The target was a sporulation protein from Bacillaceae.

Target sequence: MLTYVKELLRAGAPKVDLMINTNEAMYQEVVSGSFHIKGGRKKLKLKRLECSLIKEYQDGYEEKVETVTTILMSKFLHEKEDLIVPFTFQLSTKIEPSTPGFTYKFHTNLFFADNKVREDYDELIIKE

Starting minibinder sequence: DEDEDEEEEFIKLLAEILRFLRKKDGNVRPVITKSSKRGRIYMILVSASASLEEIFDFLEKILGDDHDFELRQTNSGPEIIVKKEDDD

Folding the sequences together gives this model.
């Protein structure tokens, strides 16, 4: 019974999803895309959207390579509202091409005034 | 006359933002853009060393819930976007 109720509650929760054209980019290329934010069952106040580029090694160690974007907001996200936030990100020279030793991923955090947080992870392969 | 009242409101808001930023950083260079007639959007690009959080806290204090706003870091510095709620 409680698991059933929890699944129903999760279906009504807000979501954030990073949408990029492909999960591959060339070294030093500009990556473009958008954050797709979808309201849940309740109106909630948006406070902050953060996206970072993370380097994850095979042993699970993670290193933040760079901040992709930080957006501070004061705006209500209404029930089932769709909000699209475009972004571009220049891969700097210090962001080396992918190797088998590690994986790149975008880590997106969407923060609400009630200390609620929604997360998203998206892999990125950087080619030479 | 409503256009004049809105212009005065914007000028007062801009003055408050600039006063705050100058206390934090003497090199403030705003660039102001306005958009549509129905949903006035003011974009203020500033060259300041104040943190995004400091600017955001100030904006929350002076704007409250009467305006939607967002603040992002750009290559040219912090960018402030303020939108007045649409008439319904």
């Amino acid at each position: 019974m409680l698991t059933y109720v929890k699944e129903l509650l999760r279906a009504g929760a807000p979501k954030v999803d990073l949408m990029i054209n492909t999960n591959e980019a060339m070294y030093q290329e500009v990556v473009s895309g958008s954050f797709h934010i979808k309201g849940g069952r309740k109106k909630l106040k948006l406070k902050r959207l953060e996206c970072s580029l993370i380097k994850e090694y095979q042993d699970g160690y993670e290193e933040k390579v760079e901040t992709v974007t930080t957006i501070l907001m004061s705006k209500f996200l209404h029930e089932k509202e769709d909000l699209i936030v475009p972004f571009t990100f220049q891969l700097s020279t210090k962001i080396e091409p992918s190797t088998p030793g590690f994986t790149y991923k975008f880590h997106t955090n969407l923060f609400f005034a009630d200390n609620k947080v929604r997360e998203d992870y998206d892999e990125l392969i950087i080619k030479e | 006359d409503e256009d004049e009242d809105e212009e005065e409101e914007f000028i007062k808001l801009l003055a408050e933002i600039l006063r705050f930023l100058r206390k934090k950083d003497g090199n403030v260079r705003p660039v102001i853009t306005k958009s549509s007639k129905r949903g006035r959007i003011y974009m203020i690009l500033v060259s300041a060393s104040a943190s995004l959080e400091e600017i955001f806290d100030f904006l929350e204090k002076i704007l409250g819930d009467d305006h939607d706003f967002e603040l992002r870091q750009t290559n040219s510095g912090p960018e402030i976007i303020v939108k007045k709620e649409d008439d319904d």

Every structure and binding outcome here was predicted by computer, and none was measured in an experiment.

Let's begin with the binder mutant L71W+R72L, which was predicted to bind far more weakly than the starting design. Both positions lay on the binder's third strand. L71 had hydrogen-bonded, backbone to backbone, with target L72 and packed against it, while R72 had rested against target I71. The mutant could not be placed reliably on the target. A tryptophan may have been too bulky where two backbones had to meet, though the loss of the arginine could also have mattered.

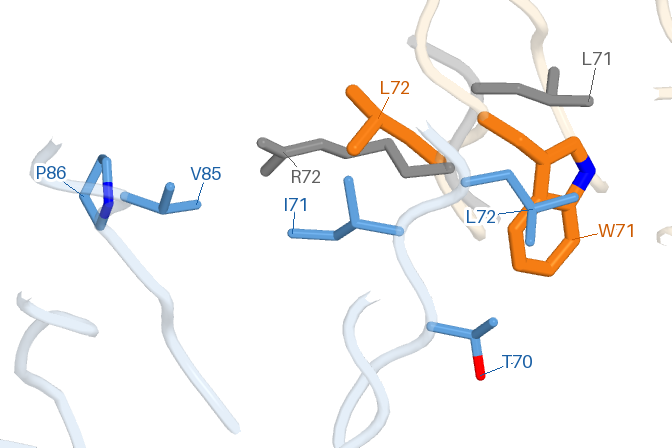
L71W+R72L near target T70, I71, L72, V85 and P86, with old side chains in gray, new ones in orange and target residues in blue. The close-ups each come from a single predicted structure, whose polar contacts are dashed; the text goes by what most predictions agree on, which may be fewer bonds.

With L52F+E70I, again made from the starting design, predicted affinity decreased. Binder L52, on the second helix, had only grazed target T70 and L72, and binder E70, on the third strand, had lain against target I71 and M73. Isoleucine might seem a natural partner for those two hydrophobic residues, but no dependable model of the complex emerged, so we couldn't tell which change was responsible.

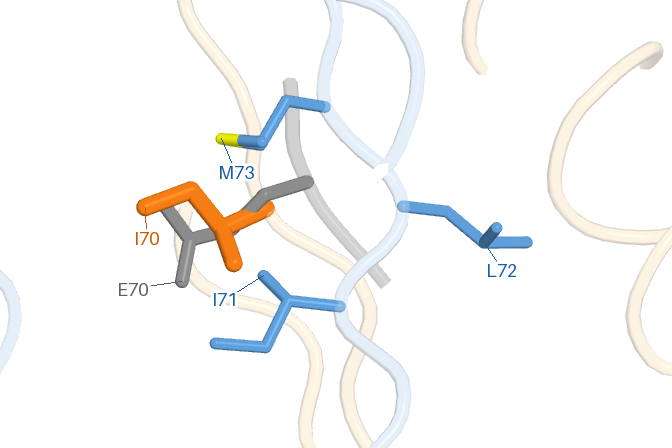
E70I beside target I71, L72 and M73.

E53L+D68E was expected to hurt binding. On the binder's second helix, E53 had made glancing contact with target R48 and L72, and on its third strand, D68 had packed against target K75. One change removed a negative charge near an arginine, and the other lengthened an acidic side chain beside a lysine. Either could have upset the fit, but the mutant's position on the target was too uncertain to say.

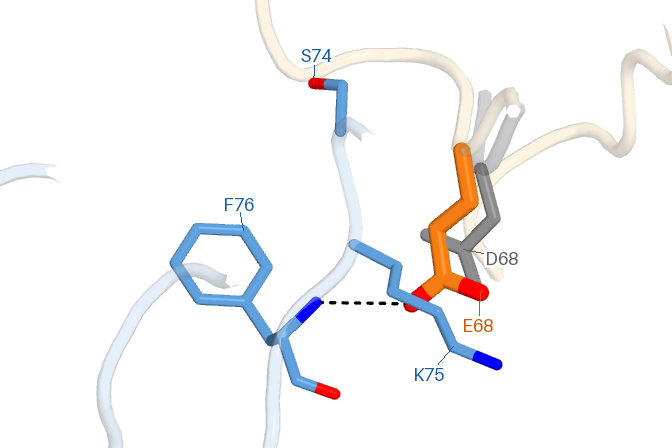
D68E with target S74, K75 and F76.

Next came L52M+F69N, predicted to diminish binding sharply. Binder F69 had shared a backbone hydrogen bond with target S74 and packed against it, whereas L52 had hardly been engaged. Once again, no trustworthy binding arrangement was found. Asparagine is polar and generally less suited to a strand than phenylalanine, so it may have loosened the pairing, although the methionine could have contributed too.

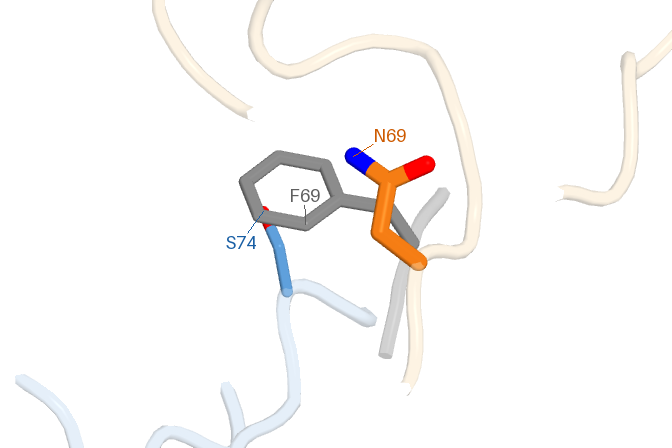
F69N next to target S74.

For L71V+D88N, predicted affinity increased. Binder V71 kept the backbone hydrogen bond to target L72 but gave up the leucine's packing, and binder E53 now settled against that same target residue. Position 88, at the binder's tail, had no lasting contact before or after. Valine's branched side chain favors a strand, so it may have steadied the pairing while leaving room for the helix. Both changes were carried forward as the best design so far.

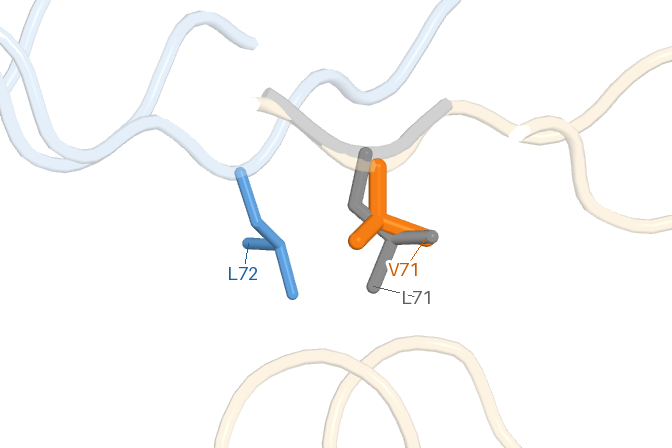
L71V alongside target L72.

Adding E70Y+V71W to that design was expected to hurt severely. Binder E70 had packed on target I71 and M73, and V71 had supplied the backbone bond to target L72. With two large rings in their place, the complex could not be modelled with confidence. Tryptophan at 71 had now appeared in two mutants with steep predicted losses, which suggested limited room there, though it was never tried alone.

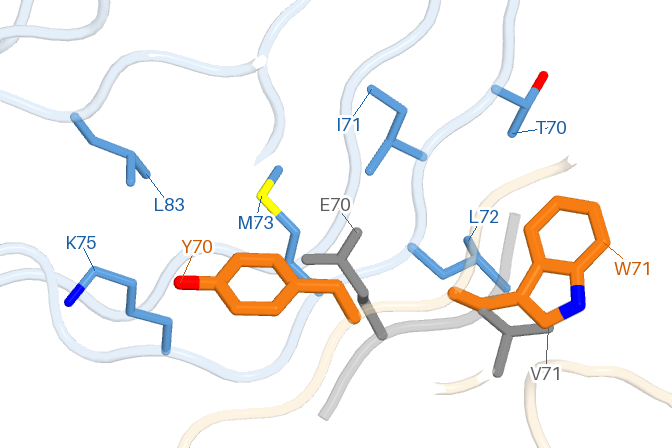
E70Y+V71W among target T70, I71, L72, M73, K75 and L83.

L52Q+F69L left predicted affinity about the same as in the best design so far. Binder L52 had been packing on target T70, and the glutamine instead hydrogen-bonded to that residue's backbone and lay against target L72. Binder L69 retained the backbone bond to target S74 without the phenylalanine's packing, and binder E70 picked up a salt bridge to target K75. The gains and losses may have offset each other, and neither change was kept at this point.

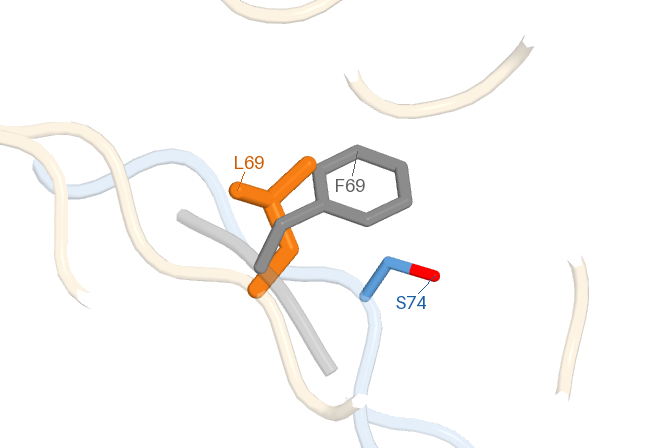
F69L beside target S74.

The mutant L52A+V71I was predicted to bind more weakly. Binder I71 made the same backbone bond to target L72 as the valine had. Alanine at 52, however, lost the packing on target T70 and merely brushed target L72, and binder E53 stopped packing on L72 as well. The helix seemed to have lost some of its hold, whether because alanine was too short or because the larger isoleucine crowded it.

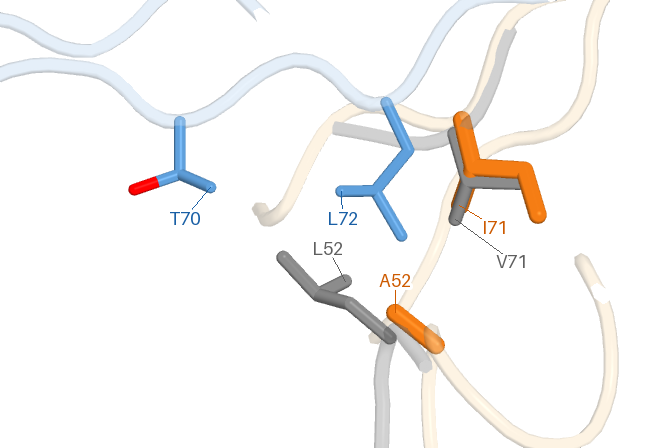
L52A+V71I near target T70 and L72.

Predicted affinity decreased greatly with F56I+Q73H. Binder F56, on the second helix, had stretched across target L72, M73 and S74, while Q73, on the third strand, had only skimmed target T70. The mutant had no well-defined placement. Isoleucine is hydrophobic too, but it lacks the reach and flat face of a ring, which made the loss of F56 the likelier explanation.

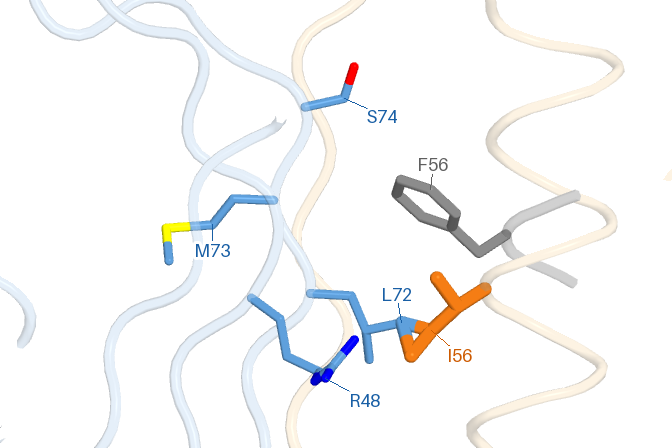
F56I with target R48, L72, M73 and S74.

F56E+D68Y was predicted to diminish binding by a wide margin. It put a charge where the binder's ring had covered target L72, M73 and S74, and a bulky tyrosine where the binder's aspartate had met target K75. The modelling again failed to settle on a complex. Burying glutamate against a largely nonpolar surface would be costly, and both replacements of F56 pointed to a need for the ring, although each came with another change.

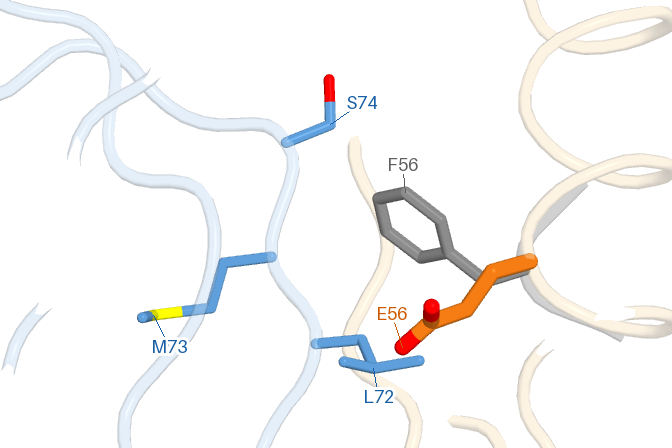
F56E, with the mutant laid onto the earlier design's pose, near target L72, M73 and S74.

E53K+F69V made essentially no difference to predicted binding. Binder K53 only brushed target L72, where the glutamate had packed, and V69 kept the backbone bond to target S74 but not the packing. Elsewhere, binder E60 came to rest on target S74, and binder E70 lost its packing on target M73. So the design appeared to tolerate a charge reversal at 53 and a smaller hydrophobic residue at 69. The best design so far stayed as it was.

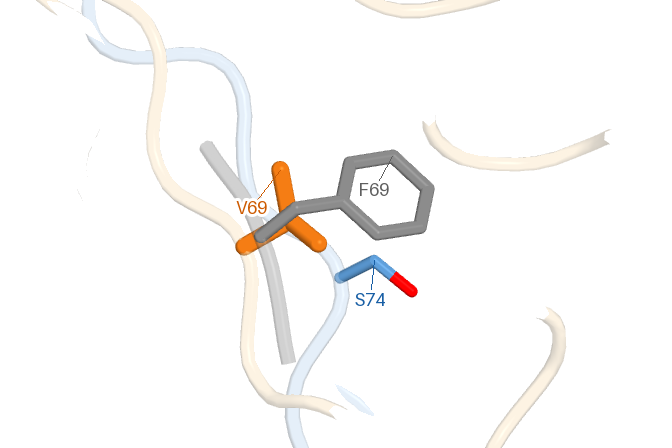
F69V next to target S74.

Now consider F69L+E70F+R72E, all on the binder's third strand, which was predicted to boost binding. L69 preserved the backbone bond to target S74. F70 covered target I71 and M73, as the glutamate had, and extended to target K75 and L83. E72 still lay against target I71 and added a hydrogen bond to target T69. Over on the helix, binder E60 gained a salt bridge to target K45, along with packing and a hydrogen bond at target S74.

A phenyl ring plausibly suited that patch of hydrophobic side chains and the lysine's hydrocarbon stem, and the smaller residue at 69 may have let E60 approach. The three contributions couldn't be separated, and all three changes entered the best design so far.

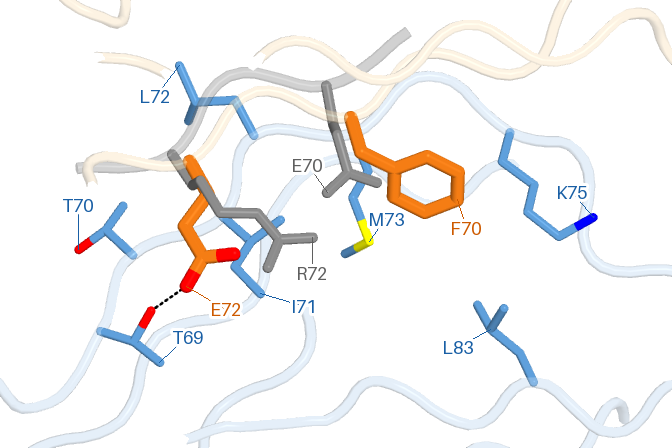
E70F+R72E among target T69, T70, I71, L72, M73, K75 and L83.

On this new background, L52Q+P78V was expected to help. Binder Q52 maintained the leucine's packing on target L72 and added a hydrogen bond to the backbone of target T70. Position 78, on the binder's fourth strand, had no stable target contact as either residue. Glutamine can pack with its stem while bonding through its tip, but remember that it had made the same bond in an earlier mutant with no net predicted gain. The background may have mattered, or valine may have supported the binder's own sheet better than proline. Both changes were kept.

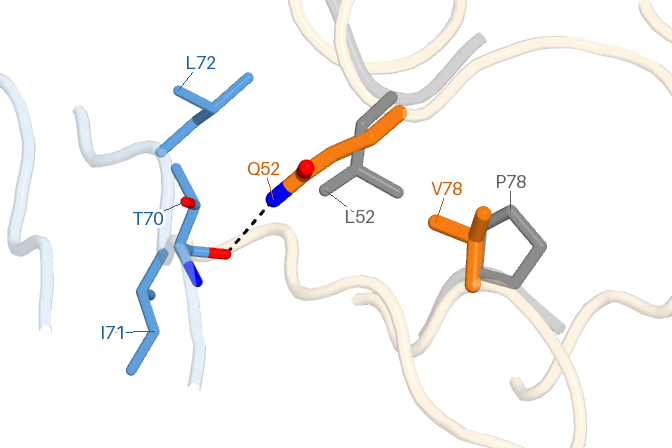
L52Q+P78V, with target T70, I71 and L72.

H67N+Q73L was predicted to bind more tightly than the best design so far, and it took that design's place. These positions flanked the paired stretch of the binder's third strand. Before and after, residue 67 only grazed target S74, and residue 73 only grazed target T70. The contacts did not account for the outcome.

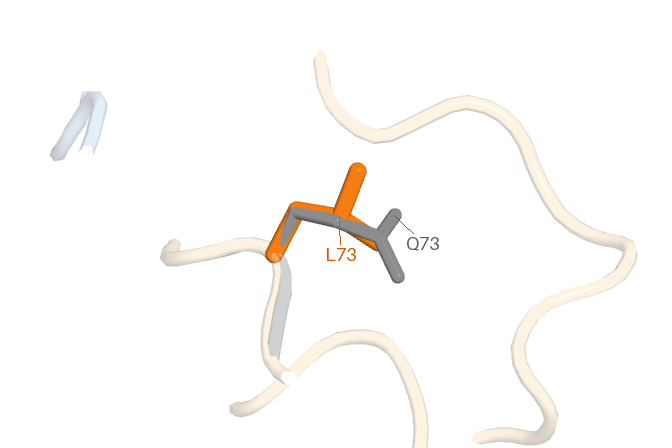
Q73L, with no target residue close enough to be drawn.

With E6K+R40V, predicted affinity decreased steeply, and the mutant was set aside. Position 6 lay in the binder's first helix and position 40 in a loop, and neither held a contact with the target before or after. Binder E53 did lose its packing on target L72, but a similar loss had been tolerated earlier. An indirect effect on the binder's fold or charge distribution was possible, though the contacts left the size of the drop unexplained.

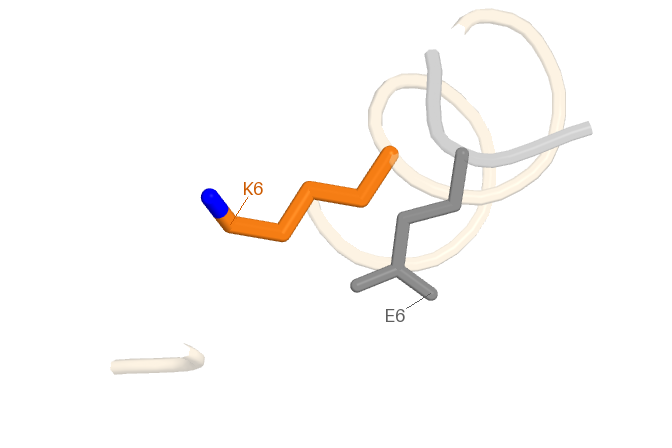
E6K, with no target residue near enough to show.

I32E+N67F+S76D was expected to hurt binding relative to the best design so far. Binder loop positions 32 and 76 stayed out of regular contact with the target, and F67, despite its size, just skimmed target S74 as the asparagine had. Binder E53 again lost its packing on target L72. Replacing a hydrophobic isoleucine with a charge might have disturbed the binder's fold, but the contacts offered no clear cause, and these changes were not kept.

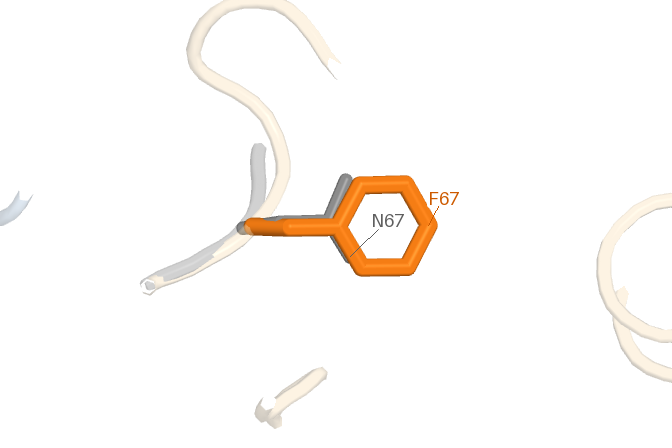
N67F, with no target residue within drawing range.

The best design overall therefore carried L52Q+H67N+F69L+E70F+L71V+R72E+Q73L+P78V+D88N. It was predicted to bind far more tightly than the starting design, and its interface was modelled with confidence.

Final minibinder sequence: DEDEDEEEEFIKLLAEILRFLRKKDGNVRPVITKSSKRGRIYMILVSASASQEEIFDFLEKILGDDNDLFVELTNSGVEIIVKKEDDN

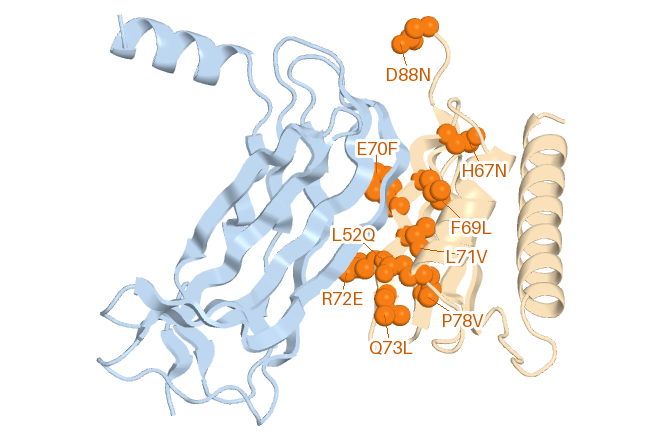
The whole final complex, with the target in pale blue, the binder in pale orange and the side chains that differ from the start as orange spheres.

So what did this target want from a binder? The predictions favored a strand paired with the target's own, with backbone hydrogen bonds from binder 69 to target S74 and from binder 71 to target L72. Modest hydrophobic side chains suited those positions: leucine at 69 and valine at 71. Between them, the predictions favored phenylalanine at binder 70, spread over target I71, M73, K75 and L83, followed by glutamate at binder 72, hydrogen-bonded to target T69.

From the binder's helix, they favored the ring of F56 across target L72, M73 and S74, and a side chain at 52 that could both pack on target L72 and bond to the backbone of target T70, as glutamine did. Binder E53 also packed on target L72, but seemed more replaceable. Acidic residues met the target's lysines, with binder E60 pairing with K45 and K47, binder D68 with K75, and binder D65 with K45 while also packing on target F76.

The predictions disfavored binders with tryptophan at 71, asparagine at 69, alanine at 52, or isoleucine or glutamate in place of F56, although each was tried only alongside another change. They also favored caution away from the interface, where changes to residues with no lasting target contact could still bring a large loss in predicted affinity.